# A minibinder against a bacterial MEKHLA domain-containing protein

The binder covers a surface made of the target's N-terminal loop and neighbouring helices, where a run of hydrophobic side chains lies beside an acidic patch. The target is a MEKHLA domain-containing protein from bacteria.

Target sequence: MNLASFPWLEAEIIRHSLRLIKSYQHWTGKPLTGDAPSPAEIAHDLFHASFVLLSHGTETDPVLNYGNQPALDLWETTWPELTAMPSRLTAEPHERQSRTQLLHQAAQQHYIQNYQGIRISTTGRRFRISNAEIWDIWDEQEQKCGQAAKFSHWEWL

Starting binder: MSKEERNREFVLELLEIVKDGLEEGKTAEEIIRELMDYAQEKGNLRVFLAVILGIIAIIEENQ

This is the structural model for those sequences.
């Protein structure tokens, strides 16, 4: 089933939402969302959270595999377009080296916080993010399956 | 009407929307949008979310 307007209802995305939440709690000791009782409610609340959330996989030149509604709004894009996009394209070329160094540091530490950087939307609008957190995503076998970023604050430049 | 009776009627109405949508040849996305609009209109999103995965399974079996 293809639910482009409701990606958070797809079985694989619900599973990914649970991985994001469990991994965040593992590395930080904090809940990413409230205590909803069902997988669909959990995925709904994560997708409609007040913070921006993105993730990508572990492949070389990783492609984005999740963006909640605030992420789609901020990057001025849709779920199908976002999940076809290499994650490096969220930053301008001159910011990509700094971003690469950040992601290497995050991979070594499994969790970092207080990151600040400049990103660019799909329409070319620049914005500064602040107080961003990055963490390793584990699957059900505790194997790294991606990396996630979350932030609540940004300003257009 | 009790909360349980209201929830039962709400779910029965969701199933009627599914039935009508399938008979009219609507896509799963069209049906789910109608269900969500109805749930929001009735202020009953949490009950909708509690049952939606089962409803999706019904839609998949009938397409």
């Amino acid at each position: 089933m293809n639910l482009a307007s409701f990606p958070w209802l797809e079985a694989e995305i619900i599973r990914h939402s649970l991985r994001l939440i469990k991994s965040y709690q593992h590395w930080t000791g904090k809940p990413l969302t409230g205590d909803a009782p069902s997988p669909a409610e959990i995925a709904h609340d994560l997708f409609h959270a007040s913070f921006v959330l993105l993730s990508h996989g572990t492949e070389t030149d990783p492609v984005l595999n999740y963006g909640n509604q605030p992420a789609l709004d901020l990057w001025e894009t849709t779920w199908p377009e976002l999940t076809a996009m290499p994650s490096r394209l969220t930053a301008e070329p001159h910011e990509r080296q700094s971003r690469t160094q950040l992601l290497h540091q995050a991979a070594q530490q499994h969790y970092i916080q207080n990151y600040q950087g400049i990103r660019i939307s799909t329409t070319g609008r620049r914005f500064r993010i602040s107080n961003a957190e990055i963490w390793d995503i584990w699957d059900e076998q505790e194997q790294k399956c991606g990396q996630a970023a979350k932030f609540s604050h940004w300003e257009w430049l | 009407m009790s909360k349980e009776e209201r929830n039962r009627e709400f779910v029965l109405e969701l199933l009627e929307i599914v039935k009508d949508g399938l008979e009219e040849g609507k896509t799963a996305e069209e049906i789910i949008r109608e269900l969500m609009d109805y749930a929001q209109e009735k202020g009953n999103l949490r009950v909708f979310l509690a049952v939606i995965l089962g409803i999706i399974a019904i839609i998949e079996e009938n397409q």

Binder helix 2 follows the target's M1, L3, S5, F6 and W8. Helix 3 shares M1 and W8 and extends over the target's L9, I14, A40, E41, H44 and D45. All structures and binding effects here come from computation rather than measurement. Each variant is compared with the parent sequence, the best design up to that point.

## I32F and L53Y

With I32F and L53Y, predicted binding is greatly reduced. In the parent, I32 rests against the target's L3 and F6, and L53 against its I14 and A40. The variant has no reliable placement on the target. The aromatic rings may be too bulky for these sites, though their effects cannot be separated.

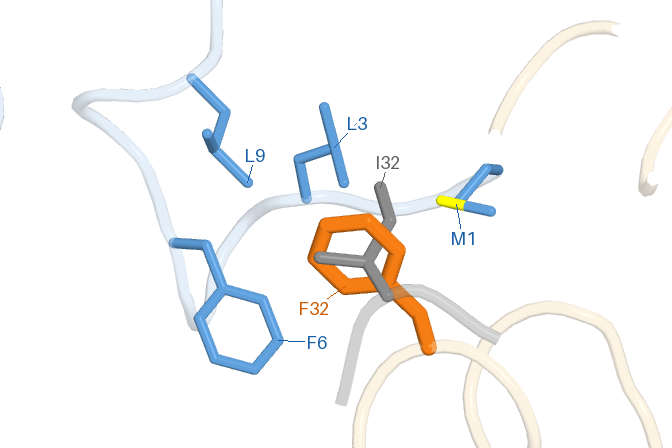
I32F near target M1, L3, F6 and L9, with the old side chain gray, the new one orange and target residues blue. Only one of the repeated predictions is pictured each time, with dashes for its possible hydrogen bonds; some don't hold up in repeat predictions, and the text doesn't count them.

## E29D and E61K

The predicted effect of E29D with E61K is strongly positive. Binder E29 touches the target's S5 and F6 and hydrogen-bonds to the side chain and backbone of S5. D29 keeps those bonds, adds one to the backbone of target A4, and lies against L3 and S5. The shorter side chain plausibly places its carboxylate better along this loop.

Binder position 61 has no persistent contact before or after, although its charge reversal may contribute. Binder R46 stops packing against target E41 but keeps the salt bridge. Both substitutions enter the parent sequence.

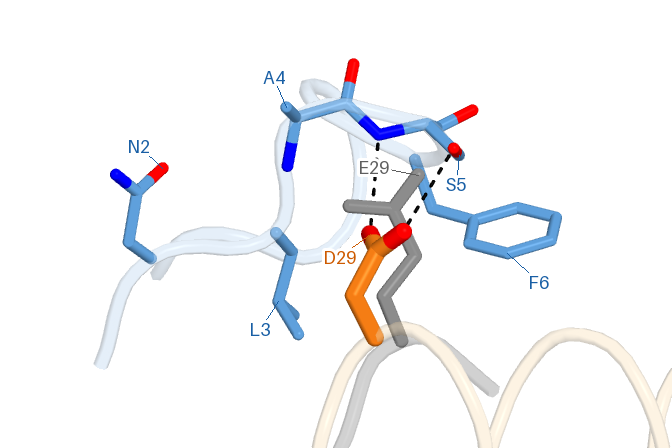
E29D beside the target loop from N2 to F6.

## L49R and E60F

A variant carrying L49R and E60F is much less likely to bind, by the model. L49 normally sits among the target's W8, E41 and H44, while E60 touches its M1. The binder now docks differently, with R49 against target F6 and F60 against target S38, P39 and A40. A charged group may fit poorly in leucine's place, or the new ring may favor another patch.

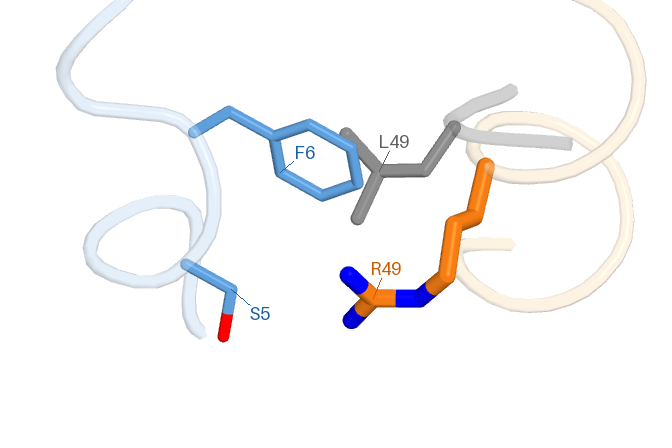
L49R near target S5 and F6, with the old binder overlaid on the new pose.

## A28R and I59V

Together, A28R and I59V are expected to reduce affinity sharply. Both original residues touch target M1. R28 instead forms a salt bridge with target E10, V59 makes no lasting contact, and binder D29 loses its hydrogen bonds to target A4 and S5. The new ion pair apparently cannot make up for a looser hold on the loop.

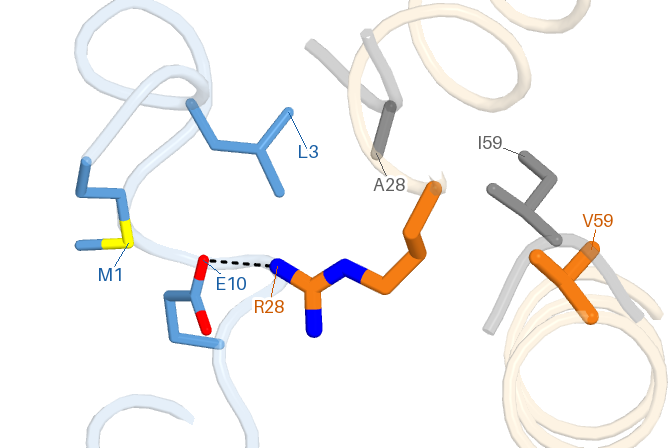
A28R and I59V with target M1, L3 and E10.

## R33E and E60Q

R33E with E60Q gives a far poorer predicted binder. E33 still lies against target F6 but lacks arginine's hydrogen bond to S5, while Q60 preserves the contact with target M1. The missing bond is a plausible cause, as is repulsion from binder D29, one helical turn from E33.

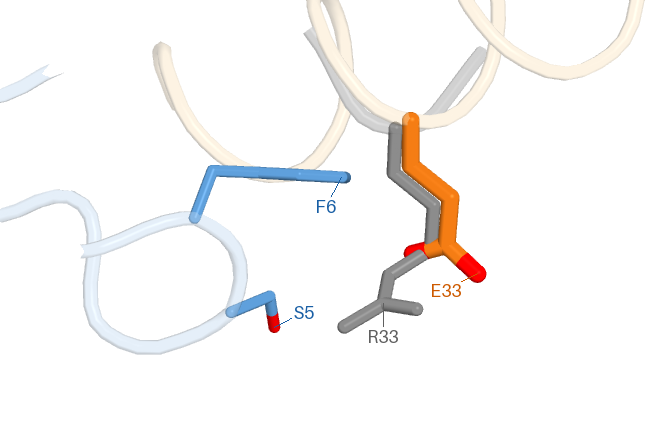
R33E beside target S5 and F6.

## I56L and E60N

Predicted binding falls steeply with I56L and E60N. In the parent, I56 spans the target's M1 and L9, and E60 also meets M1. Neither replacement stays in contact. Binder A28 loses target M1 too, and D29 loses its packing and side-chain hydrogen bond with target S5. Leucine is about as hydrophobic as isoleucine, so its different branching, or the shorter residue at 60, may be what unsettles the fit.

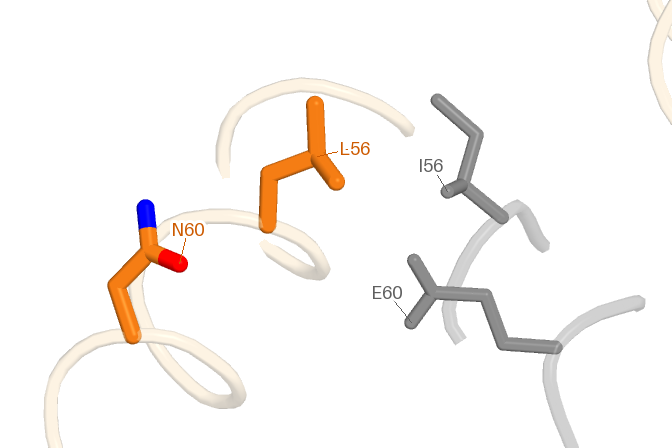
I56L and E60N, with the old binder overlaid on the new pose and no target residue near enough to draw.

## D29L and E60L

D29L and E60L have a strongly negative predicted effect. The binder shifts to another pose, in which neither leucine steadily touches the target. A leucine side chain cannot reproduce D29's hydrogen bonds to target A4 and S5, which probably matters, though E60's contact with target M1 disappears as well.

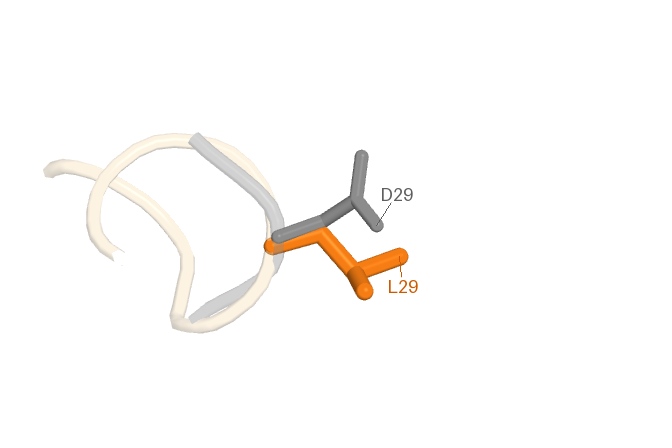
D29L, with the old binder overlaid on the new pose and no target residue within drawing range.

## L53I and E60D

The variant with L53I and E60D is a poorer predicted binder. L53 reaches both I14 and A40 of the target, whereas I53 reaches only A40. D60 still meets target M1. Moving the branch point toward the backbone at 53 may leave target I14 less well covered.

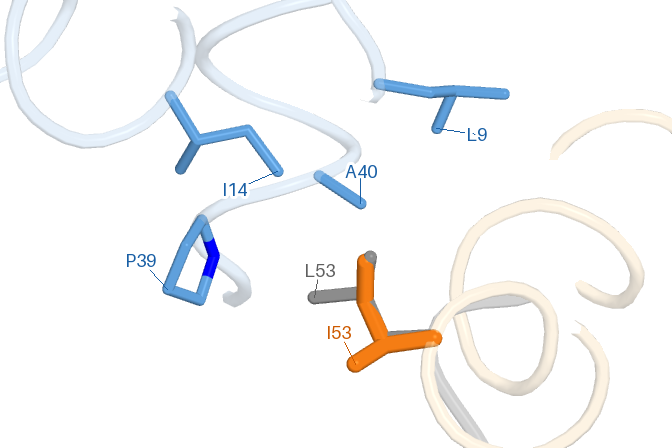
L53I among target L9, I14, P39 and A40.

## R46F and L53I

Combining R46F with L53I makes binding much less likely, by the model. No dependable complex emerges. Phenylalanine cannot form R46's salt bridges with the target's E41 and D45. The previous variant also carries L53I and suffers less, which suggests that losing the arginine adds substantially to the cost.

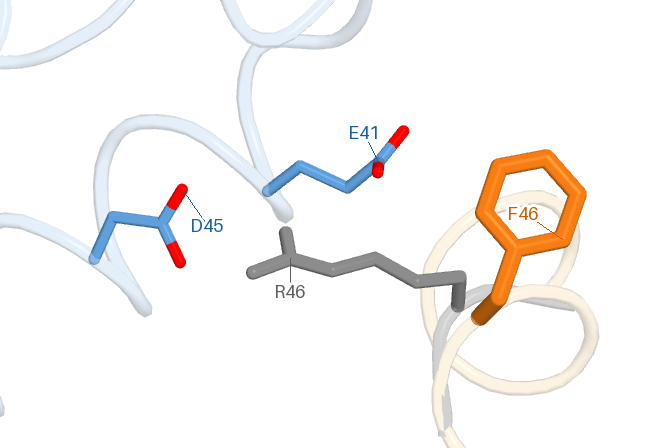
R46F near target E41 and D45, with the variant overlaid on the parent's pose.

## R33Y and I52M

For R33Y with I52M, predicted binding is greatly reduced. The parent uses R33 to engage target S5 and F6, and I52 to cover target L9. The variant's placement is too uncertain to assign contacts. A rigid ring at 33 or a longer, flexible chain at 52 could each disturb the fit.

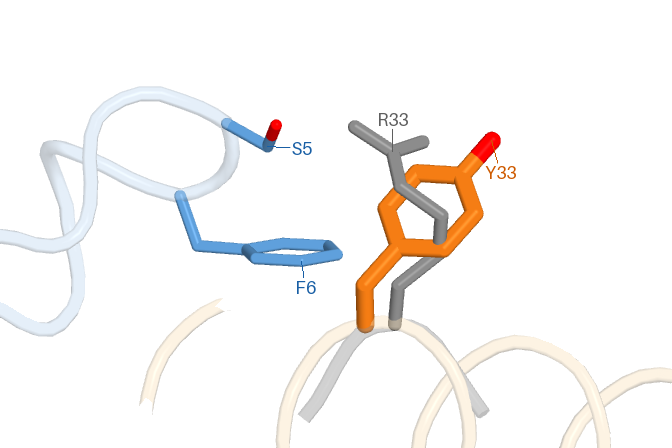
R33Y near target S5 and F6, with the variant overlaid on the parent's pose.

## R8A and E60K

R8A and E60K are expected to reduce affinity. Binder position 8, in helix 1, has no persistent target contact in either form, and K60 touches target M1 as E60 does. The contacts do not explain this result.

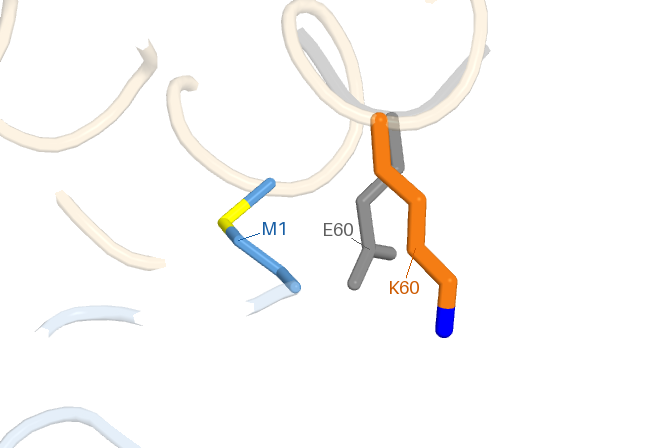
E60K beside target M1.

## S2T and M36Q

The predicted effect of S2T with M36Q is strongly negative. In the parent, S2 lies in a loop outside the interface, while M36 nestles against the target's F6 and W8. The variant cannot be placed reliably. A polar amide is probably a poor substitute for methionine against these aromatic rings, though M36Q is not tested alone.

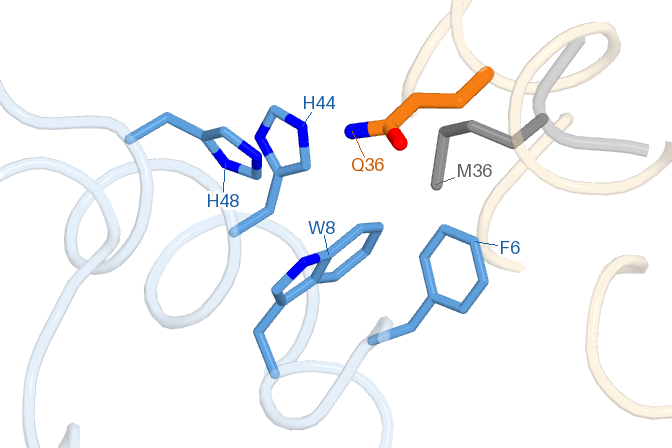
M36Q with target F6, W8, H44 and H48.

## R46M and I52L

R46M and I52L yield a much poorer predicted binder, with no well-defined bound position. Methionine keeps some of arginine's length but none of the charge that pairs with target E41 and D45. As with R46F, lost salt bridges are a reasonable explanation, although leucine at 52 may also fit target L9 less well.

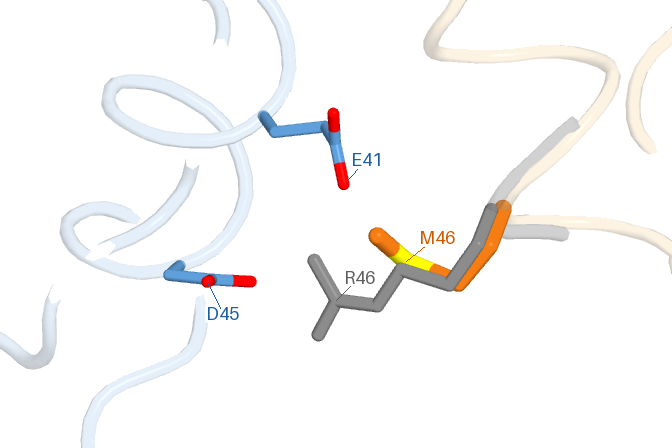
R46M near target E41 and D45, with the variant overlaid on the parent's pose.

## A28V and R33P

A large loss of affinity is expected from A28V with R33P. The model finds no trustworthy arrangement. Proline cannot supply R33's hydrogen bond to target S5 and is likely to distort binder helix 2. Valine also adds bulk where A28 meets target M1.

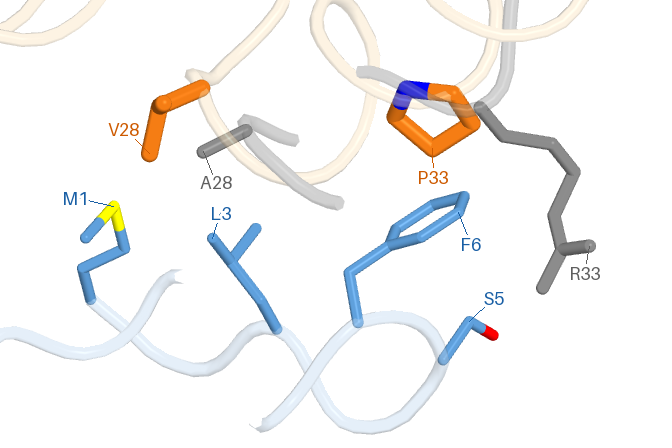
R33P and A28V with target M1, L3, S5 and F6.

## R33E and E60N

Pairing R33E with E60N greatly reduces predicted binding. E33 retains target F6 and N60 retains target M1, but the hydrogen bond from position 33 to target S5 is again absent. This repeats the pattern of R33E with E60Q and points toward a role for arginine, with the caveat that both variants also neutralize E60.

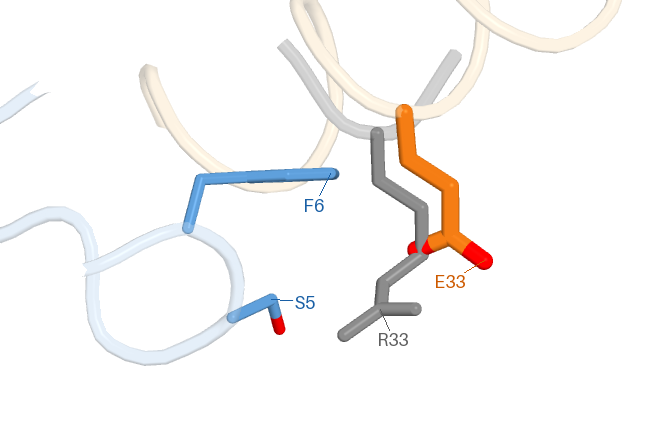
R33E next to target S5 and F6.

## D37N and I52V

With D37N and I52V, predicted binding is improved. V52 touches target L9 just as I52 does, and binder position 37 stays out of steady contact, so the contacts offer no clear cause. Valine keeps the β-branching that methionine and leucine lack and may fit more easily, while N37 removes a negative charge from a binder facing an acidic patch. Both substitutions enter the parent sequence.

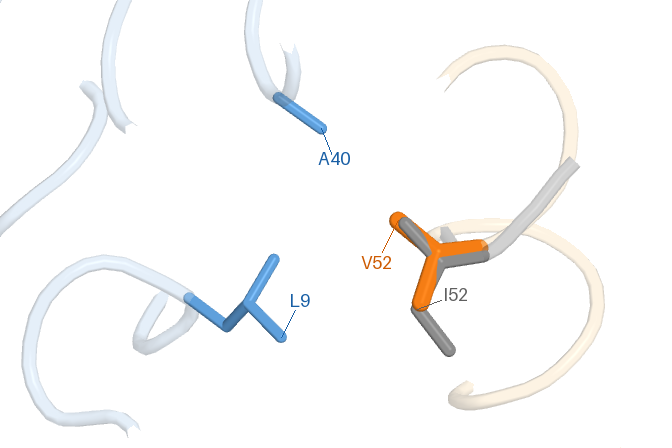
I52V near target L9 and A40.

## Q40K and E41S

Binder substitutions Q40K and E41S have a strongly negative predicted effect. Neither original residue, both in helix 2, holds a contact with the target, yet the variant has no reliable docking position. Direct contacts leave the loss unexplained.

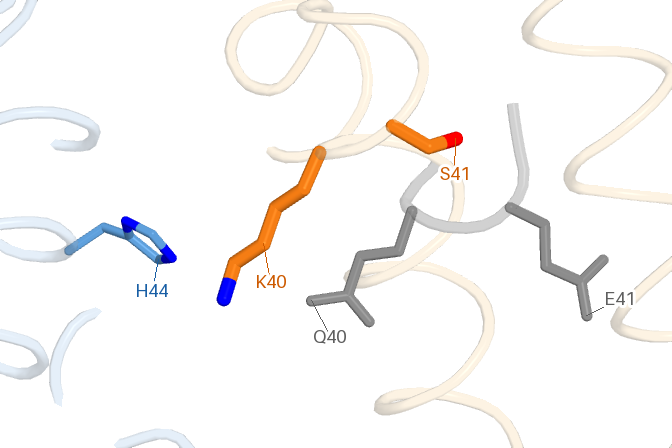
Binder Q40K and E41S near target H44.

## L14V and A50S

By the model, the variant with L14V and A50S is far less likely to bind. In the parent, L14 in helix 1 makes no steady target contact, and A50 only grazes the target's S38 and E41. The variant's placement is uncertain. Valine might weaken the binder's fold, or serine might be unwelcome beside the interface.

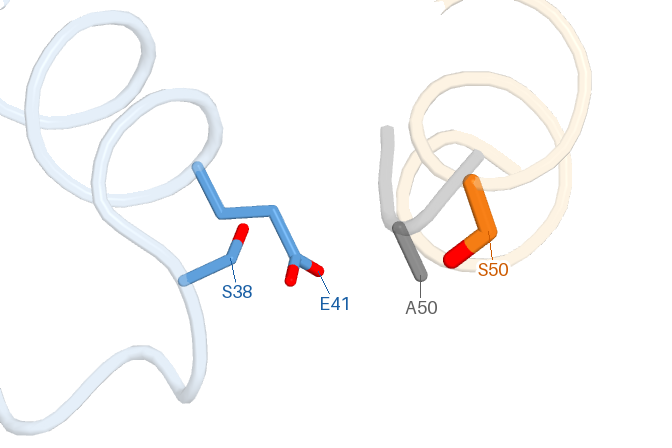
A50S near target S38 and E41.

## The design with E29D, D37N, I52V and E61K

The best design carries these four substitutions, and its predicted binding is greatly improved over the start, with a confidently modelled interface.

Final binder: MSKEERNREFVLELLEIVKDGLEEGKTADEIIRELMNYAQEKGNLRVFLAVVLGIIAIIEKNQ

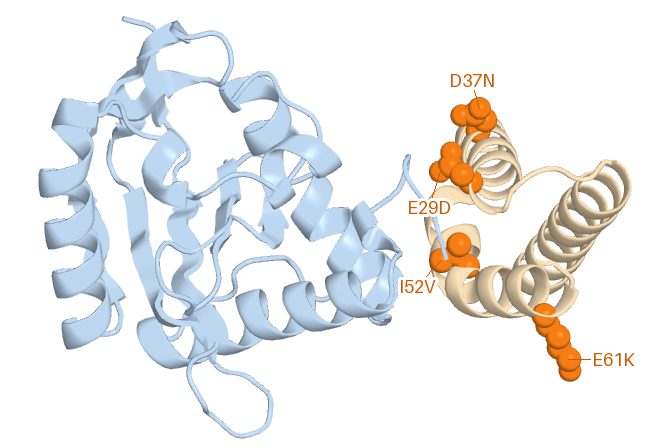
The whole final complex, with the target pale blue, the binder pale orange and side chains that differ from the start as orange spheres.

## What the predictions favor

Because substitutions come in pairs, preferences at single positions are inferences. Along the target's N-terminal loop, the predictions favor a short hydrogen-bond acceptor, binder D29, for target A4 and S5, and a long donor, R33, for target S5 and F6. At the acidic patch, they favor a positive R46 opposite target E41 and D45.

Elsewhere they favor nonaromatic hydrophobic residues of closely matched shape. On binder helix 2, A28 meets target M1, I32 meets F6, and M36 meets F6 and W8. On helix 3, L49 covers target W8, E41 and H44, a small β-branched V52 covers L9, L53 reaches I14 and A40, and I56 spans M1 and L9. Binder E60 also touches target M1, and no variant replacing it improves predicted binding.

The predictions argue against removing the polar groups at binder positions 29, 33 and 46, putting aromatic or polar side chains into the hydrophobic positions, or placing proline in helix 2. Even swaps between leucine and isoleucine, and changes outside the direct contacts, call for caution.